Client: The target is a bacterial PIN domain-containing protein: MHTLDASSILHAWDNYPFTQFPGLWDWLAGQIQAQRLSIPTVALEEVGHKSPDCATWLKSQNIRRLPMGNAVLQAAKQIKDEVGIQNDKYHPKGVDENDILIIASAQYHGTTLVTDEKRQFGKQNEPTKRKIPAVCDLPGVQVAHLNFLDYLRQSQQVF

The starting design is a 63-residue minibinder: NKKEELFDRFFRAVEYFIRDVSQIKGNDEKSLFMFLRALKMFISDYKDFIRELKKIKEEEKKQ

The two are predicted to dock like this:
């Protein structure tokens, strides 16, 4: 079970055009229809703002939308505490509120997060500068994650 | 047909909105904010529905 963030599907949409990669998109549609691939509602909304055609395609495939309920909000609160975000003061170069809700959705549902946000291998001077992959790796968060290309690689499919 | 699939998608969006709202408990500012986000998503679904319906009607005029 995998969960998309906006960065991953937007990366795929921009870099793997339908006309040149029809097998990839057919396979991905199959994953969506089998409910092996989900998207948090906040991520789908973000996709719609950045690429309306991408969001329309996802909706046309009936992608499962992860709910924005109190359980996800409670998980988000705990993740904010782990990152060190106080009074919703997000760092401009770190995770924002949508990112926290996306991570919380993946954590609550026990799914692997597919994200193309930049990985951070160095020590962060400010804890709130962490992006999605670094937040996922925090001991109190522990959300499995990979980028879209690695998601395809683990499938071992030929497109 | 395309029109039936489009209507099914829109009524599914209604079901998602009802589901999301039903899972928000409380009367605080955070609960109101999450309700408004669910509403924003539904408005986006409605706009998509109208846009796609227009495309279908335009294609029907060409045939």
């Amino acid at each position: 079970m995998h969960t998309l963030d906006a960065s991953s599907i937007l990366h795929a949409w921009d870099n793997y055009p339908f006309t040149q990669f029809p097998g990839l998109w057919d396979w991905l549609a199959g994953q969506i229809q089998a409910q092996r691939l989900s998207i948090p509602t906040v991520a789908l909304e973000e996709v719609g703002h950045k690429s309306p055609d991408c969001a329309t395609w996802l909706k046309s495939q009936n992608i499962r939308r992860l709910p924005m309920g109190n359980a996800v909000l409670q998980a988000a609160k705990q993740i904010k505490d782990e990152v060190g975000i106080q009074n919703d003061k997000y760092h401009p170069k770190g995770v924002d509120e949508n990112d926290i809700l996306i991570i919380a959705s993946a954590q609550y549902h026990g799914t692997t997060l597919v994200t193309d946000e930049k990985r951070q291998f160095g020590k962060q001077n400010e804890p709130t500068k962490r992006k999605i992959p670094a937040v996922c790796d925090l001991p109190g968060v522990q959300v499995a994650h990979l980028n879209f290309l690695d998601y395809l690689r683990q499938s071992q499919q030929v497109f | 047909n395309k029109k039936e699939e489009l209507f099914d998608r829109f009524f599914r969006a209604v079901e998602y909105f009802i589901r999301d709202v039903s899972q928000i408990k409380g009367n605080d500012e955070k609960s109101l904010f999450m309700f408004l986000r669910a509403l924003k998503m539904f408005i986006s679904d409605y706009k998509d529905f109208i846009r796609e319906l227009k495309k279908i009607k335009e294609e029907e005029k060409k045939q």

How does it sit?

Consultant: All structures and outcomes here are computed, with no experiment behind them. Two binder helices meet the target. Helix 1 follows a target loop, placing Arg12, Tyr16 and Arg19 along the stretch from Asn62 to Pro67. On helix 2, Met34 rests against the target's Met68 and Leu73, while Asp45 forms salt bridges with the target's Lys59 and Arg65. This design is our first template, the one to which changes are applied.

Client: What do D20Y and R51T do to the binder?

Consultant: They are predicted to weaken binding greatly. Asp20, on helix 1, grazes the target's Thr41, Pro67 and Met68, and Arg51, on helix 2, hydrogen-bonds to its Thr56. The candidate has no reliable placement, so crowding by tyrosine and loss of that bond are only possible explanations.

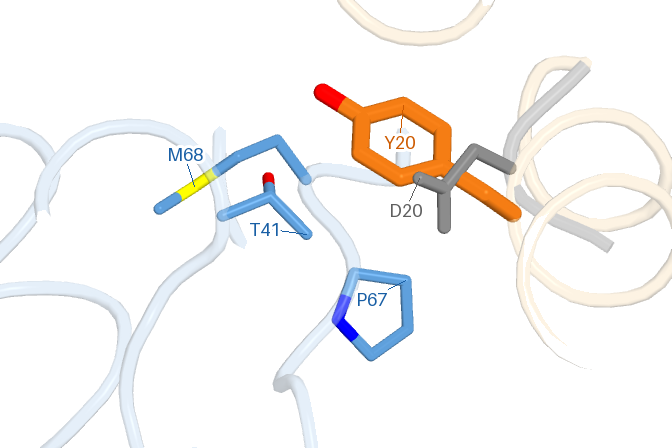
D20Y near target Thr41, Pro67 and Met68, with the old side chain gray, the new one orange and target residues blue. Dashes in these pictures mark polar contacts in a single prediction; the text counts only contacts that most of the models share.

Client: And M41S, on helix 2?

Consultant: It is predicted to be helpful. Methionine lies against the target's Thr41, Leu44 and Glu45, whereas serine touches Glu45 and hydrogen-bonds to it through the backbone. The smaller residue may let the helix resettle: binder Phe33 gains target Met68 and Leu73, and binder Lys30 bonds to target Asn70, although the binder's Lys40 and Asp48 lose salt bridges. This becomes the template.

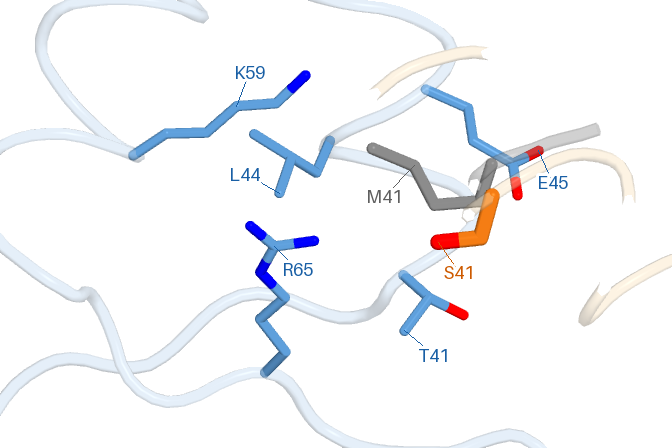
M41S with target Thr41, Leu44, Glu45, Lys59 and Arg65.

Client: How about Y16H, on helix 1?

Consultant: That change is predicted to be harmful. Tyrosine leans on the target's Arg65, while histidine finds no lasting contact. Its smaller ring probably covers the arginine less well.

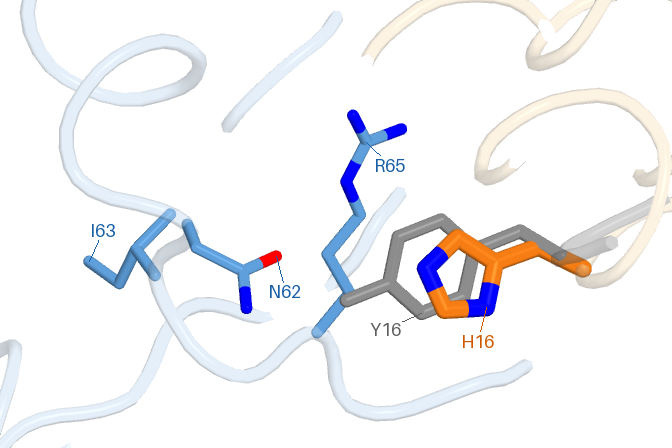
Y16H beside target Asn62, Ile63 and Arg65.

Client: What about K25E with L32H?

Consultant: The pair is predicted to strengthen binding, and both join the template. In the binder's loop, Glu25 brushes the target's Asn70, where lysine has no steady partner. Position 32, on helix 2, has no stable target contact either way, and binder Ser41 loses its backbone bond. These contacts do not explain the gain.

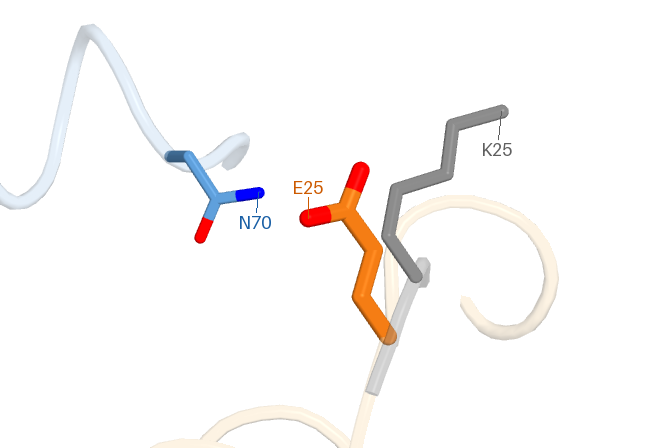
K25E beside target Asn70.

Client: Suppose we combine E25D and M34A.

Consultant: That is predicted to be very harmful. Asp25 gains a hydrogen bond to target Asn70, but the binder's Gln23 and Lys30 lose theirs. Met34 rests against target Gly69 and Leu73, whereas alanine only skims Met68 and Leu73. Lost nonpolar contact could matter, as could the rearranged bonds.

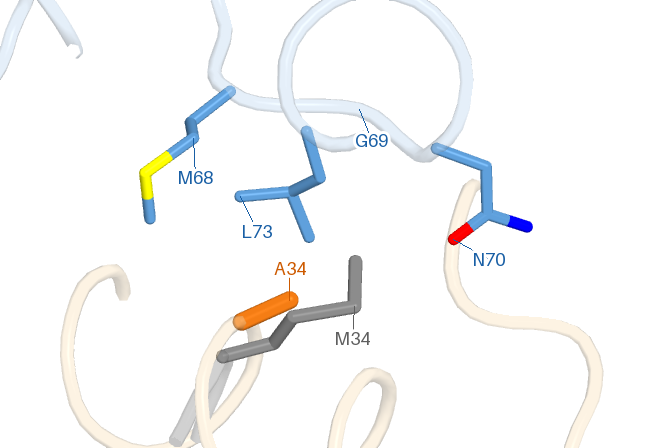
M34A with target Met68, Gly69, Asn70 and Leu73.

Client: How do R9A and F33W fare?

Consultant: Together they are predicted to weaken binding sharply. On helix 1, alanine gives up Arg9's contacts with target Lys59 and Ser60. On helix 2, tryptophan keeps target Met68 and Leu73 but trades Glu97 for Leu101, and binder Arg37 leaves Met68. The larger ring may disturb its neighbors, but neither change is isolated.

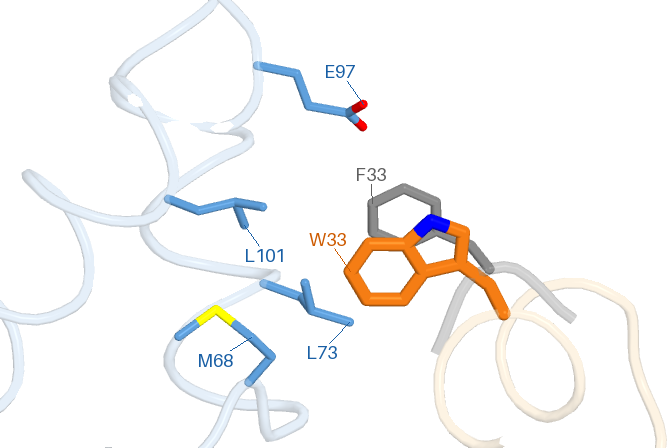
F33W with target Met68, Leu73, Glu97 and Leu101.

Client: And D45G alone?

Consultant: It is predicted to be very harmful. Asp45 pairs with the target's Lys59 and Arg65, and with glycine there the binder finds no convincing position. Glycine removes the negative charge and may also loosen the helix.

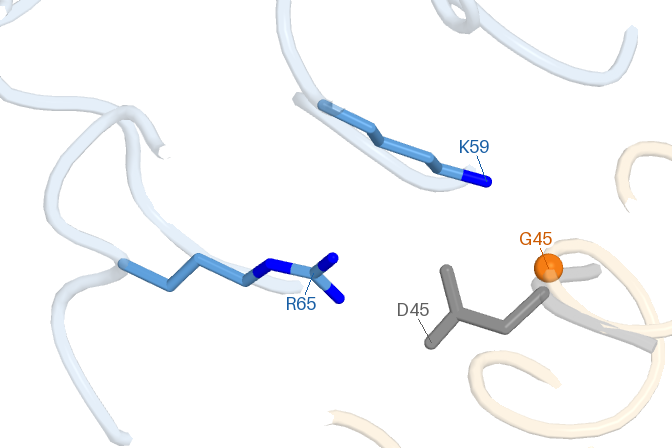
D45G overlaid on the template's pose, with target Lys59 and Arg65.

Client: What happens with R9I and K30D?

Consultant: This candidate is predicted to strengthen binding and becomes the template. Ile9 keeps target Ser60 but lets go of Lys59. On helix 2, Asp30 retains contact with target Leu73 and exchanges lysine's bond to Asn70 for a hydrogen bond to Gln74 and a salt bridge with Lys77. Offering an acid to that lysine plausibly helps, though Ile9 may contribute too.

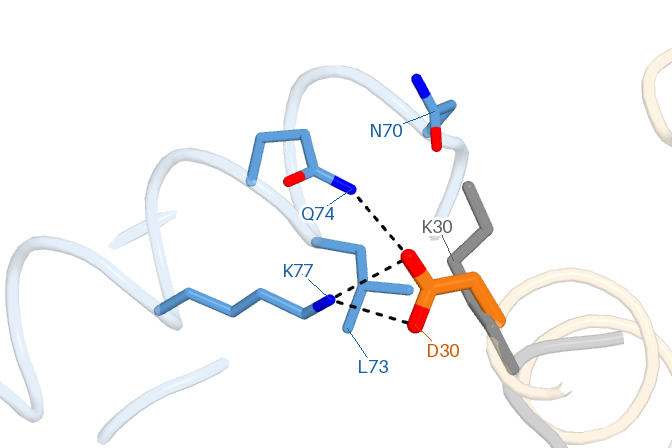
K30D with target Asn70, Leu73, Gln74 and Lys77.

Client: What does R12I do?

Consultant: It is predicted to weaken binding greatly. Arg12 lies along the target's Asn62 and hydrogen-bonds to it. Isoleucine's short, nonpolar side chain cannot make that bond, which may be why no dependable complex emerges.

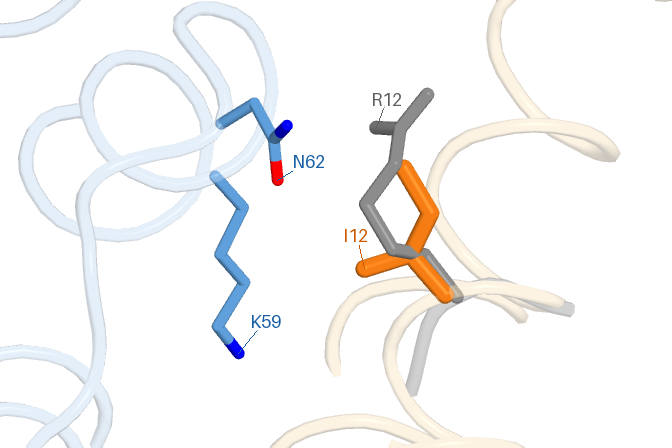
R12I overlaid on the template's pose, with target Lys59 and Asn62.

Client: And K40R with S44A, both on helix 2?

Consultant: They are predicted to be very harmful. In the template, Lys40 contacts target Glu45, and Ser44 lightly touches target Glu45 and Lys59. The candidate cannot be placed with confidence, and those modest contacts do not explain so large an effect.

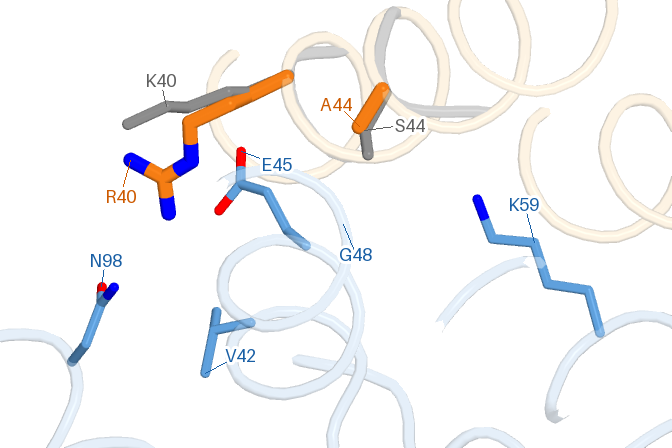
K40R and S44A overlaid on the template's pose, with target residues including Glu45 and Lys59.

Client: What if K40R comes with R51V?

Consultant: That pairing is predicted to weaken binding severely. The binder sits differently, with Arg40 forming a salt bridge to target Glu97 in place of lysine's contact with Glu45. Valine loses Arg51's contact with target Pro52. Both candidates carrying K40R fare badly, but it never appears alone.

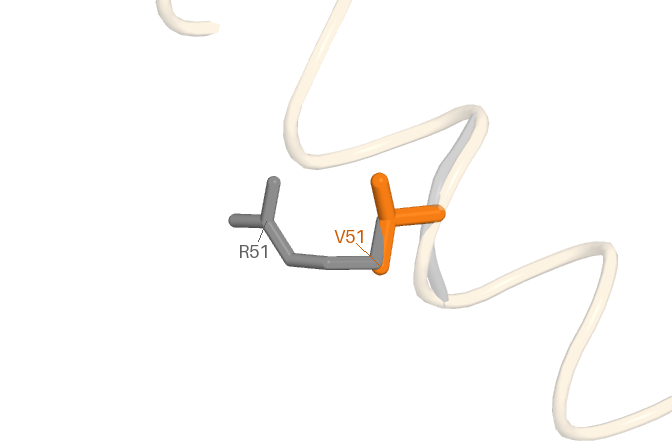
R51V with the old binder overlaid on the new pose and no target residue near enough to draw.

Client: How does Y16T compare with the template?

Consultant: It is predicted to be very harmful. Threonine loses the contact with target Arg65, binder Arg19 releases target Arg65 and Pro67, and binder Arg37 loses its bridge to target Glu97. Taken with histidine, this suggests that tyrosine's large ring helps seat helix 1 along the loop.

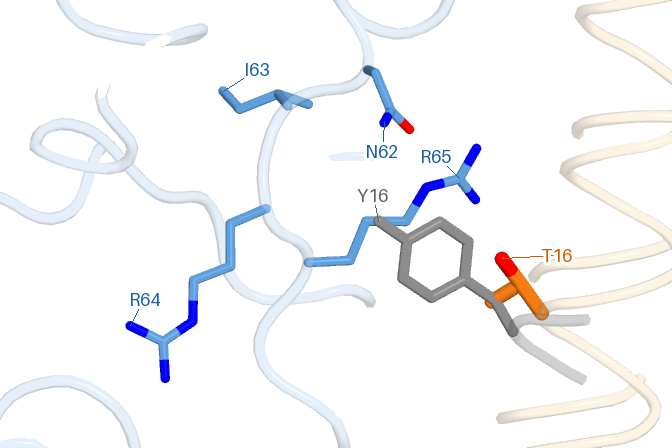
Y16T with target Asn62, Ile63, Arg64 and Arg65.

Client: What about D45Y plus R51F?

Consultant: These are predicted to weaken binding greatly. Aromatic rings replace the acid that pairs with target Lys59 and Arg65 and the arginine that meets target Pro52. No trustworthy arrangement results, possibly because the salt bridges cannot form.

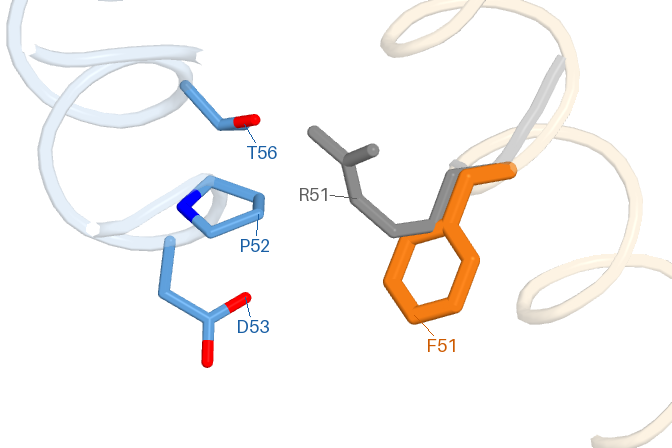
R51F overlaid on the template's pose, with target Pro52, Asp53 and Thr56.

Client: And D20F with K55Y?

Consultant: The combination is predicted to be very harmful, leaving the binder's position uncertain. Asp20 sits at the edge of target Thr41 and Pro67, while Lys55, on helix 2, pairs with target Asp53. A ring may fit poorly at position 20, but losing the charge pair could also be responsible.

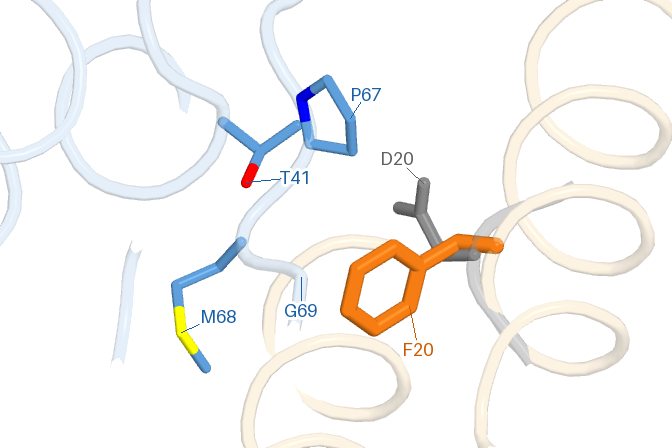
D20F overlaid on the template's pose, with target Thr41, Pro67, Met68 and Gly69.

Client: What comes of Q23N and R37I?

Consultant: They are predicted to be harmless but bring no gain, so the template stays. On helix 1, Asn23 drops faint contacts with target Pro67 and Gly69. On helix 2, isoleucine keeps target Val42 and Met68 while giving up Arg37's salt bridges to Glu45 and Glu97 and its hydrogen bond to Asn98. Nonpolar contact may be the more useful part of arginine's role here.

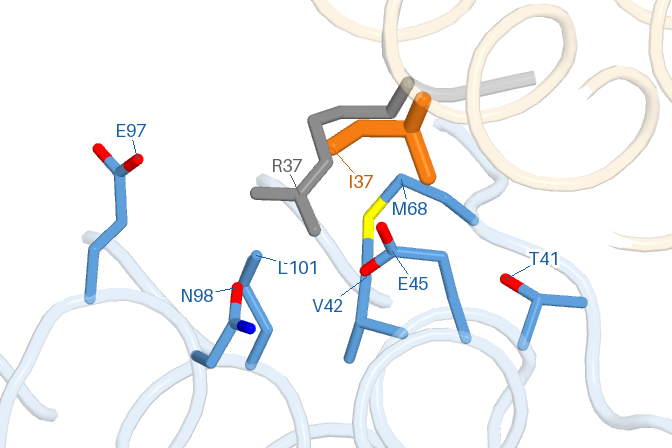
R37I with target residues including Val42, Glu45, Met68, Glu97 and Asn98.

Client: And D45Y by itself?

Consultant: It is predicted to weaken binding drastically, with no credible placement. Since tiny glycine and bulky tyrosine both fail here, the likely need is a negative charge facing the target's Lys59 and Arg65.

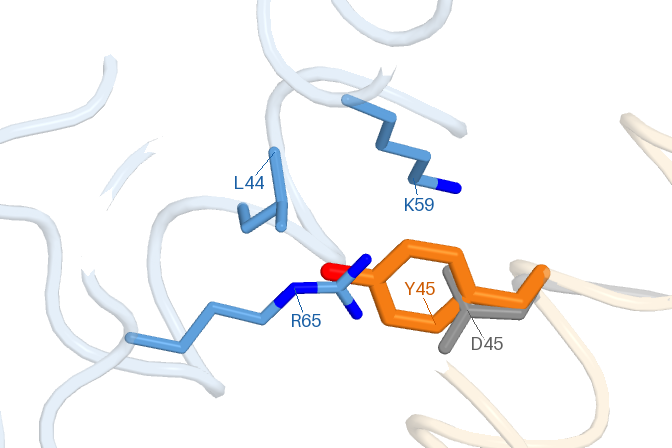
D45Y overlaid on the template's pose, with target Leu44, Lys59 and Arg65.

Client: How about Y16W with S41N?

Consultant: This pair is predicted to be very harmful. Tryptophan keeps target Arg65, adds Arg64 and hydrogen-bonds to Asn62. Asn41 settles against target Thr41, which serine only grazes, and binder Arg37 loses target Met68. The contacts give no clear explanation, though either larger residue might shift the helices.

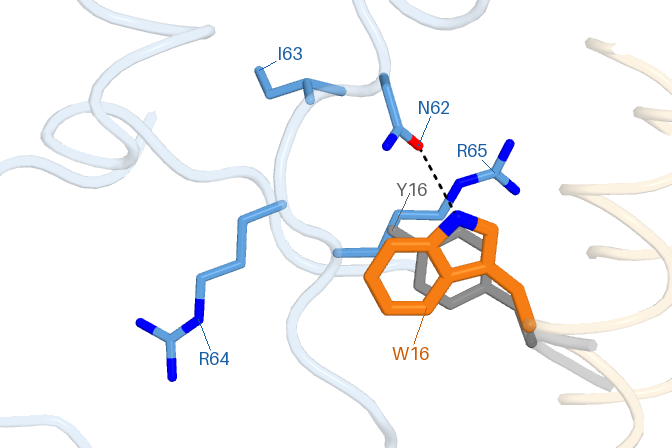
Y16W with target Asn62, Ile63, Arg64 and Arg65.

Client: What do R19L and M34E do?

Consultant: They are predicted to weaken binding greatly, and the complex has no reliable geometry. Arg19 bonds to the backbone of target Arg65 and touches Pro67, while Met34 covers target Met68, Gly69 and Asn70. Leucine's side chain cannot make that bond, and glutamate brings charge to a partly nonpolar patch. Either could account for the loss.

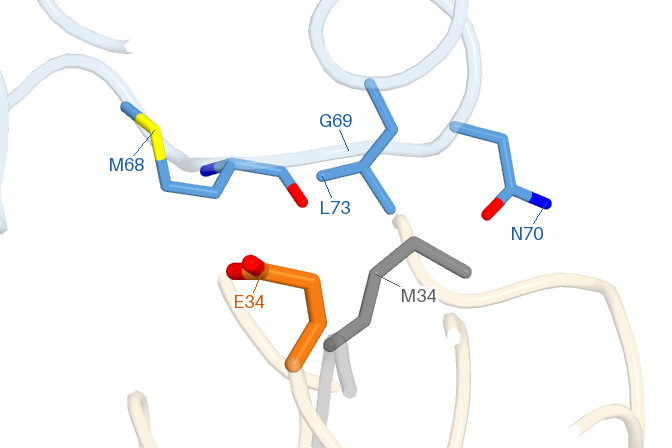
M34E overlaid on the template's pose, with target Met68, Gly69, Asn70 and Leu73.

Client: Which design is best overall?

Consultant: The template carrying R9I, K25E, K30D, L32H and M41S is predicted to bind far better than the start, with a confidently modelled interface. Its sequence is: NKKEELFDIFFRAVEYFIRDVSQIEGNDEDSHFMFLRALKSFISDYKDFIRELKKIKEEEKKQ

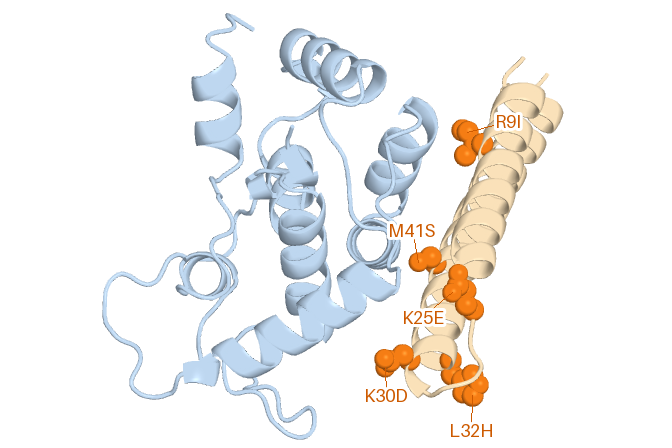
The final complex, with the target pale blue, the binder pale orange and side chains that differ from the start as orange spheres.

Client: So what does this target want from a binder?

Consultant: The predictions most clearly favor an acid at binder position 45 for target Lys59 and Arg65, tyrosine at 16 against that same arginine, and a long hydrogen-bond donor such as arginine at 12 for target Asn62. They also prefer small serine to methionine at 41. Each of these rests on changes made singly.

With less certainty, they favor an acid at binder position 30 facing target Gln74 and Lys77, and arginine at 19 to bond with the target loop's backbone. Around target Met68 and Leu73, they favor nonpolar contact from the binder's Phe33 and Met34, while nearby position 37 appears to accept arginine or isoleucine.

They argue against removing the binder's charge at 45, shrinking the ring at 16 or putting isoleucine at 12. Aromatics at 20, arginine at 40, tryptophan at 16 or 33, and replacements for Met34 or Arg51 also look risky, although each appears only alongside another change.